Sequence changes in a minibinder against PRTRC system protein B

The target is PRTRC system protein B from Betaproteobacteria; the sequence used may be one domain of it.

Target sequence: MDGDLLLWWVPPAKRHIVFRAPELGAPERGEVVPHPGLVFAASSRVWKVWAVKGRSRPALQTPLFQSPYFNVWEGGDICRGNVQVPEGTATEKIDAWNAAFLGSFFTHPNSQGKLVRYRGGAYPFWRDMLDGKFKKFPERVLIDAKTTLGKLLGMGAQDDD

The binder is a minibinder of 80 residues, with one long helix followed by two strands.

Starting design: QKSSRERKRLREALRKAWEEFDEKLKENGFDDDDDDGEYYLVFNIRKIPNGKYYLEFQVINKKTGKVVLVLSSISPEEDQ

Predicted structure:
Amino acid sequence: MDGDLLLWWVPPAKRHIVFRAPELGAPERGEVVPHPGLVFAASSRVWKVWAVKGRSRPALQTPLFQSPYFNVWEGGDICRGNVQVPEGTATEKIDAWNAAFLGSFFTHPNSQGKLVRYRGGAYPFWRDMLDGKFKKFPERVLIDAKTTLGKLLGMGAQDDD
Amino acid sequence: QKSSRERKRLREALRKAWEEFDEKLKENGFDDDDDDGEYYLVFNIRKIPNGKYYLEFQVINKKTGKVVLVLSSISPEEDQ
């Protein structure tokens, strides 16, 4: 049983991000930081995000990387408890979907394994990002999700049961 | 359950559609070089009658939010 799948790529960019994780130096801390390229997937049952390397648009063979963000599970699932999402999957709502995720409050790393490959893990990494240590997102920290864009596109023809 | 043959056909159709989409992007000035994030690339799949899919690729200007290019295909391929 198949439904509509909306999948989009946003190129790397600097964007504001806000954490509510005291381990980052304050109860709430927000800064404009570099972000990697991102691939989102949304359907009636799915809201996921992955990172991609480089600035070129992805191709079907482009490897996907695990999202480096708090509030995202290892398989890419975005935790909805912290955000209000747009209704439906209409393309004209891409900006609203981006705002729902990127404008959320990030509270904790996923409890299932590593979020980034960085000395000391996710908290030192995001603290350094918020401190302005990196002018571009350091793509070496990204963990291989062992999938590609083409495999994600096949998801739209299949249920995620 | 999903048929292995149906999944294979969809994947092949997606590959063909993506190749055509990529060529049209280049023809319209959207090379695969770094363009500092001036556009979003959107892919939408809709199921249509007779076990086929409508595949739609859109390029959206990042600054204006407007669709500047739409490419579509029906998969499996039409008899043409």

The site combines an exposed target strand (L6 to V10), a loop around R57 (R55 to L60) and helical surface from T91 to N98 and from L149 to Q158. It is largely apolar, with a positive charge at R57 and negative ones at D4, E92 and D95. In the starting design, binder strand 1 pairs with the target strand through L41, F43 and I45, while helix 1 places W18 on P58, A59, L60 and L149, and D22 in a salt bridge with R57. The structures, and every judgement of binding drawn from them, come from a prediction model's assessment of the interface; nothing here was measured. Each step is compared with the reference, the best design so far.

1. Step 1 combines L41→V, I45→T and Q58→L, and the modelled interface deteriorates. On strand 1, L41 pairs with target W9 and covers W9 and R57; V41 keeps only R57. I45 loses its backbone pairing with L5, and T45 merely grazes its surroundings. On strand 2, Q58 touches T91, whereas L58 touches nothing steadily. The shorter V41 and more polar T45 probably suit this apolar strand less well. The reference stands.

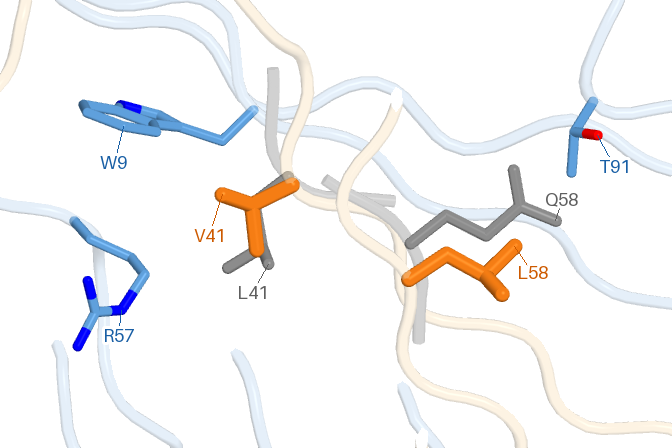
Close-up of L41→V and Q58→L, old side chains gray and new ones orange, with target W9, R57 and T91 in blue. In every panel, a dashed line is a polar contact in that particular model; the discussion ignores those that don't recur across predictions.

2. Step 2 brings in L10→F, G37→M and E38→M, which leave the modelled interface about as it was. On helix 1, L10 sits against target A157, while F10 turns to L153 and G154. In the loop before strand 1, M37 gains W9 and P11; position 38 has no steady contact either way. Elsewhere W18 loses L149 and V42 loses W8, so gains and losses may simply offset. The reference is kept.

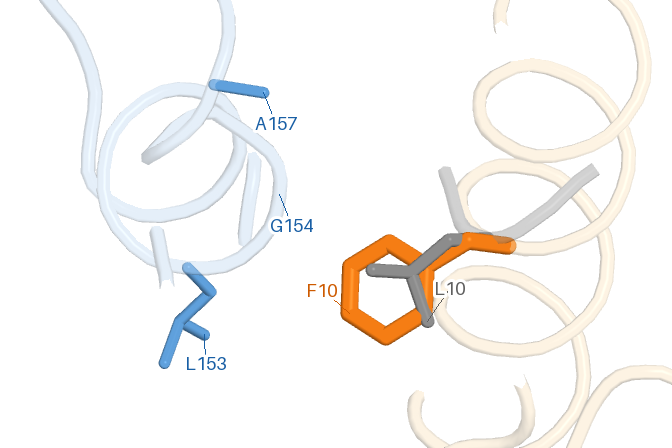
Close-up of L10→F with target L153, G154 and A157.

3. With D34→L, K47→E and Y53→L, the modelled interface deteriorates. Loop residue L34 reaches target W9, where D34 only brushed R55. K47, on strand 1, has no steady contact before or after. Y53, on strand 2, covers A157, but L53 does not, and Y39 also loses W9. Losing two aromatic contacts may outweigh what L34 adds, though the swaps cannot be separated. The reference does not change.

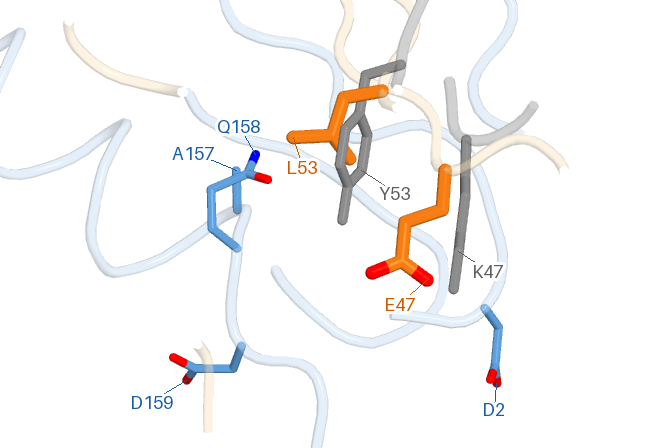
Close-up of K47→E and Y53→L with target D2, A157, Q158 and D159.

4. Step 4 makes the swaps L10→E, R15→E and F30→M; the modelled interface deteriorates sharply. The binder is no longer placed with confidence, so its new contacts cannot be read. In the reference, L10 rests on target A157, R15 skims L60, and F30 bonds to R57 through its backbone. Glutamate is charged and probably suits the apolar surface beside A157 poorly. The reference remains.

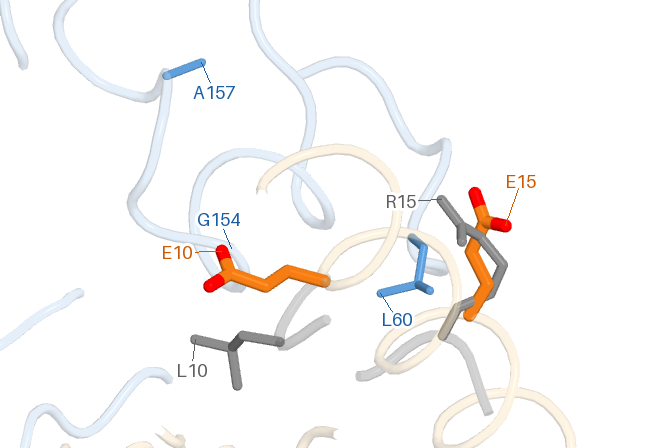
Close-up of R15→E and L10→E with target L60, G154 and A157.

5. F43→M, I45→F and R46→E all fall on strand 1, and the modelled interface deteriorates sharply, again without a trustworthy placement. F43 pairs with target L7 and covers L153, I45 pairs with L5, and R46 lies against D4. E46 would set a negative charge near the negative D4, a likely handicap, but the three effects are not isolated. The reference is unchanged.

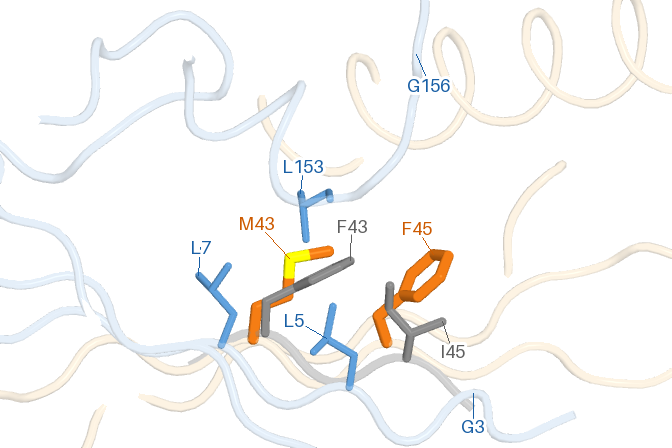
Close-up of F43→M and I45→F with target G3, L5, L7, L153 and G156.

6. Step 6 consists of W18→R, D33→M and Y40→K. The modelled interface deteriorates sharply, and the placement is too uncertain to interpret. W18 covers target P58, A59, L60 and L149 from helix 1; Y40 covers V10 and I94 from strand 1; loop residue D33 only skims S56. Replacing two aromatic side chains with charged ones on mostly apolar surface is a plausible cause. The reference holds.

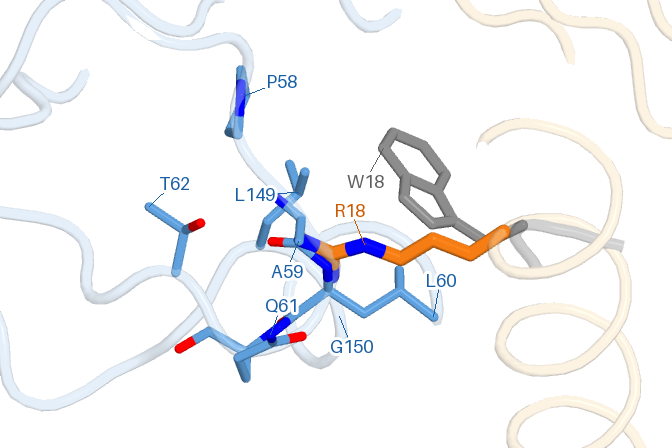
Close-up of W18→R, the variant laid onto the earlier design's pose, with target P58, A59, L60, Q61, T62, L149 and G150.

7. Three helix 1 swaps, E6→D, R7→L and D22→G, make the modelled interface deteriorate sharply, with no reliable placement. E6 has no steady contact in the reference and R7 only grazes target Q158, but D22 forms a salt bridge with R57. Glycine has no side chain with which to keep that bridge, which may account for part of the loss. The reference stays in place.

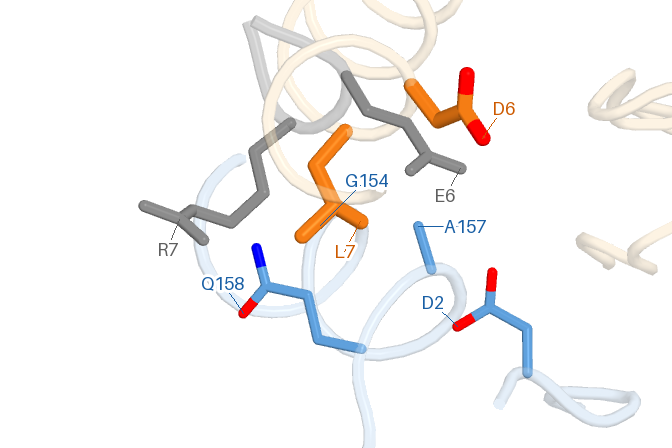
Close-up of R7→L and E6→D, the variant laid onto the earlier design's pose, with target D2, G154, A157 and Q158.

8. In step 8, K2→N, G37→Y and Y39→E are made, and the modelled interface deteriorates. Y39, on strand 1, covers target W9; E39 exchanges that for a salt bridge with R57. Y37 loses even the slight touch on P11 that G37 had, position 2 is idle throughout, and V42 loses W8. The new charge pair apparently does not repay the lost aromatic contact. The reference is retained.

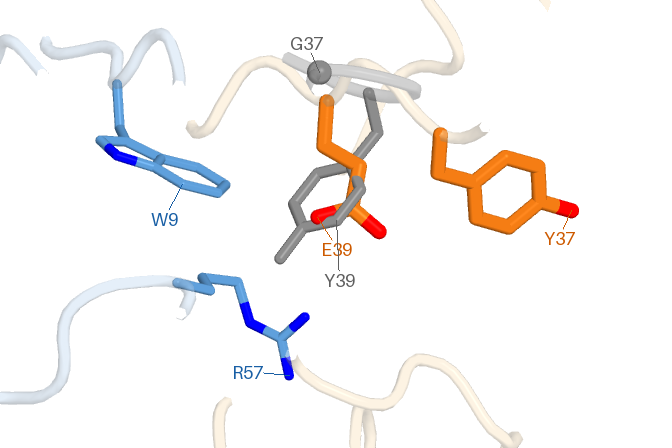
Close-up of G37→Y and Y39→E, the old binder laid onto the new pose, with target W9 and R57.

9. The swaps Y40→F, F43→E and K62→L cause the modelled interface to deteriorate sharply, and the pose is not dependable. In the reference Y40 covers target V10 and I94, F43 pairs with L7 and covers L153, and loop residue K62 sits near the like-charged R15 of the target. Y40→F is mild and K62→L removes a repulsion, so the charge of E43 beside L153 is the likelier problem. The reference carries on.

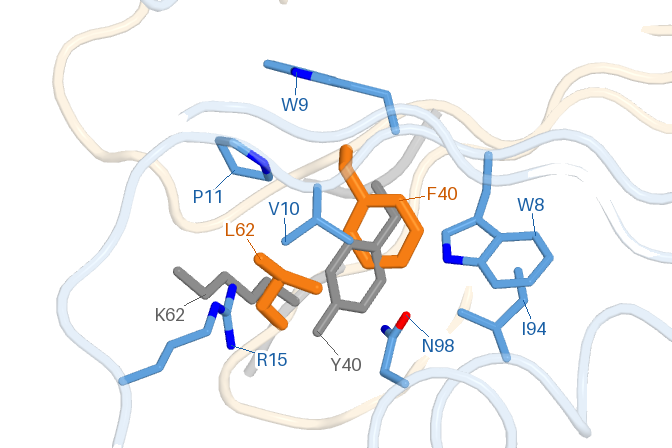
Close-up of Y40→F and K62→L with target W8, W9, V10, P11, R15, I94 and N98.

10. Under R7→L, E38→L and V42→E, the modelled interface deteriorates sharply, and no contacts can be read with confidence. V42, on strand 1, rests between target W8 and I94, while R7 only grazes Q158 and E38 touches nothing steadily. A charged glutamate is probably a poor neighbour for W8 and I94. The reference is not replaced.

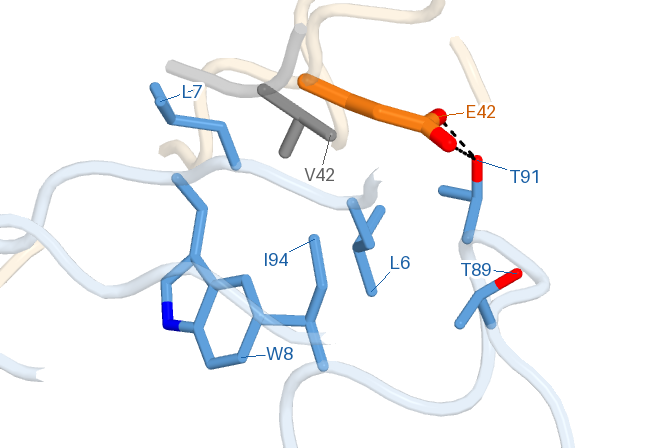
Close-up of V42→E with target L6, L7, W8, T89, T91 and I94.

11. Step 11 introduces W18→F, N44→R and G65→L, and the modelled interface improves. On helix 1, F18 keeps target A59, L60 and L149, gives up P58 and gains L153. R44 only skims L6 and A90, where N44 sat firmly on L6. In the loop after strand 2, L65 rests on D95, which G65 merely grazed. L14 gains L60, though Y40 loses I94. The extra side chain at position 65 may help, but no swap is isolated. This design becomes the reference.

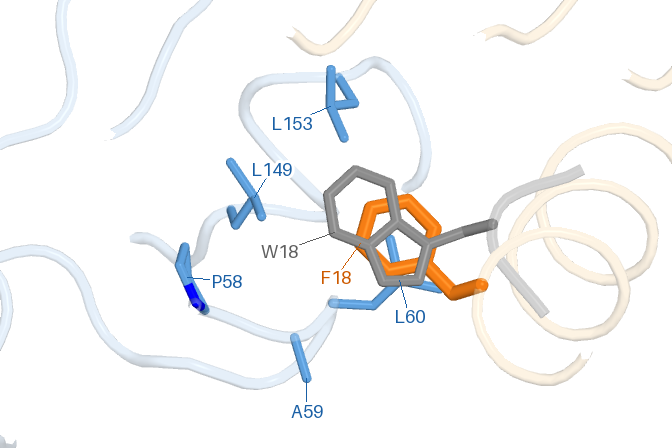
Close-up of W18→F with target P58, A59, L60, L149 and L153.

12. With D32→P, D36→V and F43→I, the modelled interface deteriorates sharply. F43 now covers target L7, W8, W9, P58, L149 and L153; I43 keeps its pairing with L7 but covers only L7 and L153. P32 loses the backbone bond to S56, V36 still only skims the target, and D22 and D35 lose backbone bonds to R57 and R55. The smaller I43 probably leaves apolar surface uncovered. The reference from step 11 stays.

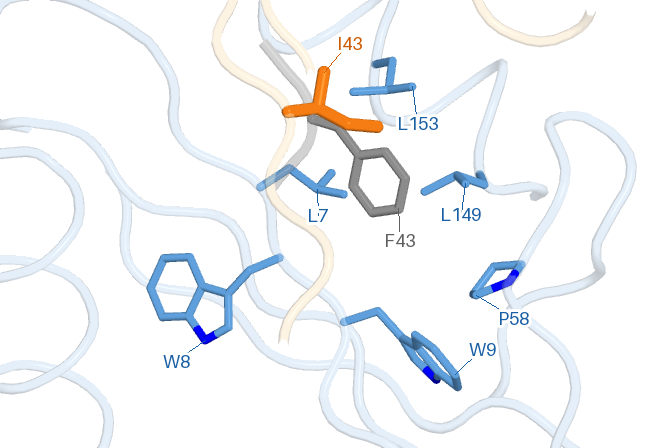
Close-up of F43→I with target L7, W8, W9, P58, L149 and L153.

13. D32→P, D36→V and G37→D again make the modelled interface deteriorate sharply. V36 now reaches target W9 and D37 forms a salt bridge with R55, yet P32 no longer bonds to S56 or touches R57. The backbone bonds of D22 and D35 disappear too. Removing the negative charge of D32 near R57 may contribute. The step 11 design is still the reference.

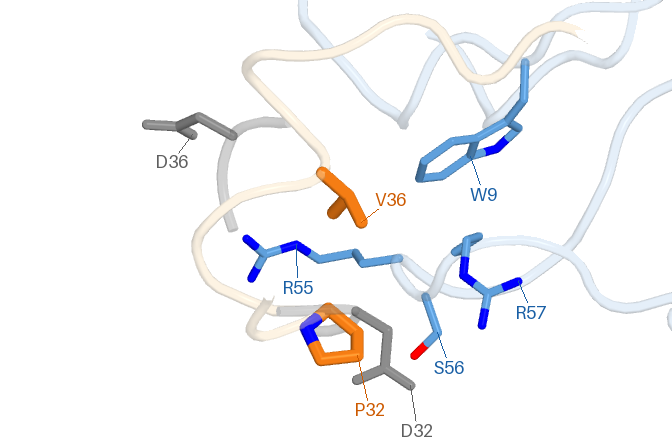
Close-up of D32→P and D36→V with target W9, R55, S56 and R57.

14. For R15→M, Y39→R and I45→L, the outcome is a sharply deteriorated modelled interface. M15 gains target L60, and L45, like I45, has only slight contact. Y39 covers W9 and hydrogen-bonds to R57, but R39 has no steady contact, perhaps because its positive charge is unwelcome near R57. Y40 regains I94 and bonds to N98, which does not compensate. The reference is untouched.

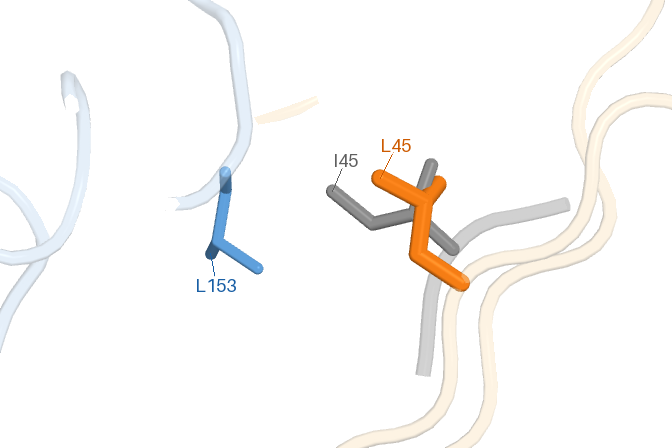
Close-up of I45→L with target L153.

15. Step 15 applies K26→E, D36→V and I60→V, and the modelled interface improves. On helix 1, position 26 skims target R57 before and after, but its charge is now opposite to that of R57, a plausible benefit. V36 rests on R55, V60 keeps T91, and Y40 gains I94 and hydrogen bonds to D95 and N98. F18 loses L153 and D32 its bond to S56. The new design is taken forward as the reference.

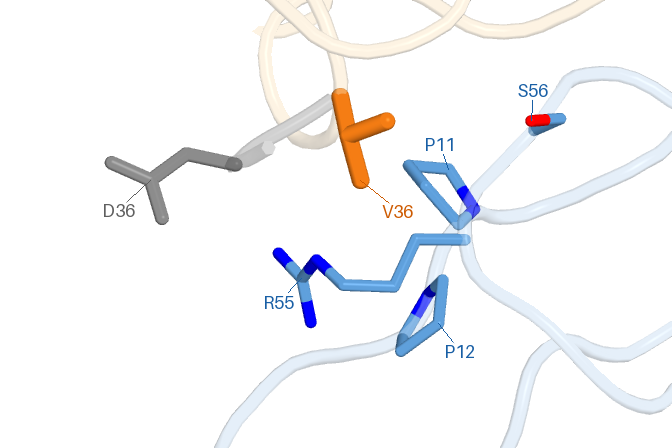
Close-up of D36→V, the old binder laid onto the new pose, with target P11, P12, R55 and S56.

16. L25→M, D31→G and V42→A together improve the modelled interface. M25 still covers target R57 from helix 1, G31 gains a backbone bond to R57, and E26 now forms a salt bridge with it. A42 only skims L6, L7, W8 and I94, where V42 rested firmly on L6 and I94. The added contacts at R57 may outweigh that loss. This version replaces the reference.

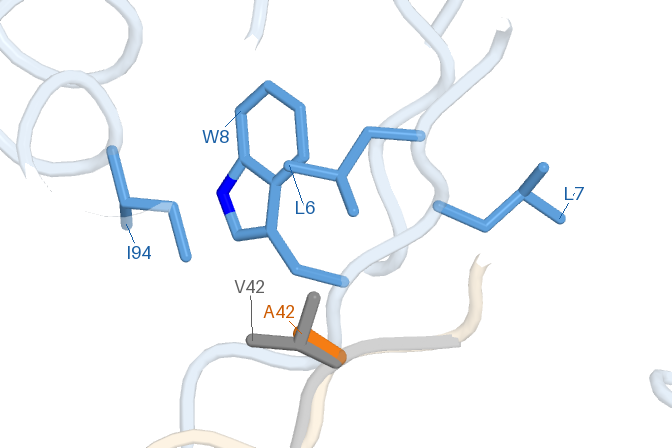
Close-up of V42→A with target L6, L7, W8 and I94.

17. E26→Q, Y39→S and L41→E make the modelled interface deteriorate sharply. Q26 is uncharged and cannot keep the salt bridge with target R57, and S39 loses W9. E41 retains its pairing with W9 and adds a salt bridge to R57, while G31 loses its bond there. The losses at 26 and 39 probably matter more than the gain at 41. The step 16 design remains the reference.

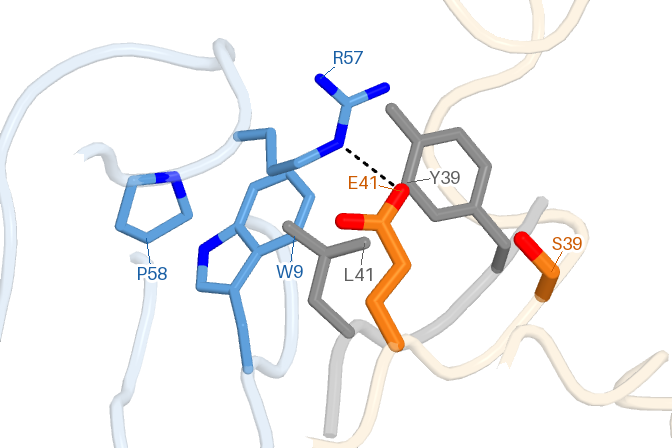
Close-up of L41→E and Y39→S with target W9, R57 and P58.

18. Y40→L, F43→S and Q58→M also leave the modelled interface sharply deteriorated. L40 keeps target V10 but loses P11, I94, D95 and the hydrogen bonds to D95 and N98. S43 still pairs with L7 but no longer covers L7, L149 or L153. M58 touches T91 without the hydrogen bond Q58 made. The small, polar S43 probably suits its apolar surroundings badly. The reference is again kept.

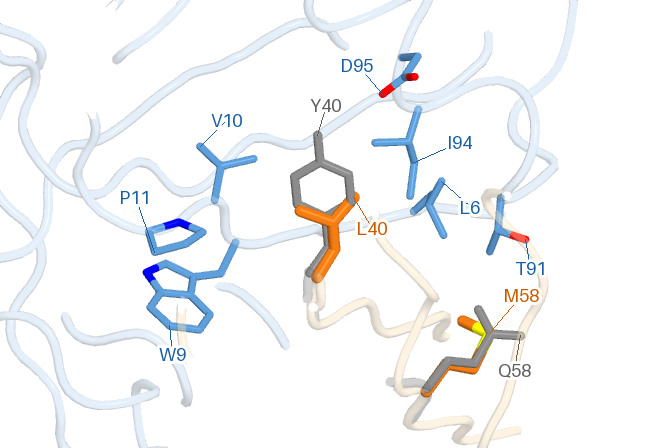
Close-up of Y40→L and Q58→M with target L6, W9, V10, P11, T91, I94 and D95.

The best design overall is therefore that of step 16, whose modelled interface is far better than that of the starting design.

Final design: QKSSRERKRLREALRKAFEEFDEKMEENGFGDDDDVGEYYLAFRIRKIPNGKYYLEFQVVNKKTLKVVLVLSSISPEEDQ

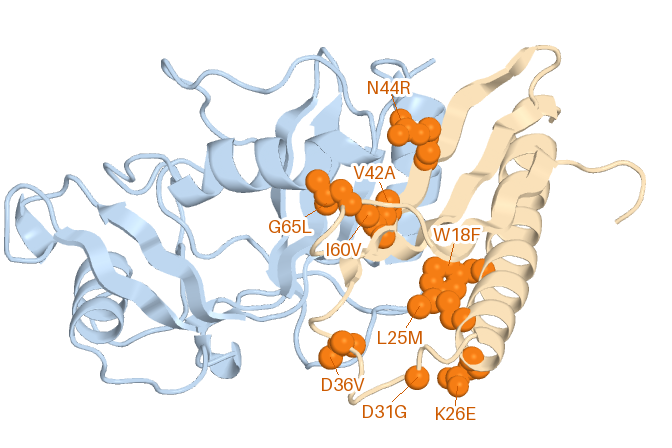
The whole final complex, target pale blue and binder pale orange, with side chains that differ from the start as orange spheres.

What this target wants, according to the predictions, is an apolar, partly aromatic strand flanked by negative charge. On binder strand 1, Y39 against W9, Y40 against V10 and I94, and F43 against L7, L149 and L153 carry much of the interface; every replacement tried there came in a losing set, though never alone. L41 and I45 are best left apolar on the same evidence. Position 42 accepts a small alanine in the best design, while glutamate there appeared in a failure. On helix 1, position 18 favors an aromatic side chain, and phenylalanine serves in the best design.

Around target R57, the predictions favor negative side chains at positions 22, 26 and 32, and R46 suitably faces D4. Leucine at 65 and valine at 36 belong to improved sets. What to avoid is charge on the apolar patches, positive charge facing R57, and, more tentatively, proline at 32. Because swaps were always made in threes, these remain preferences to test one at a time.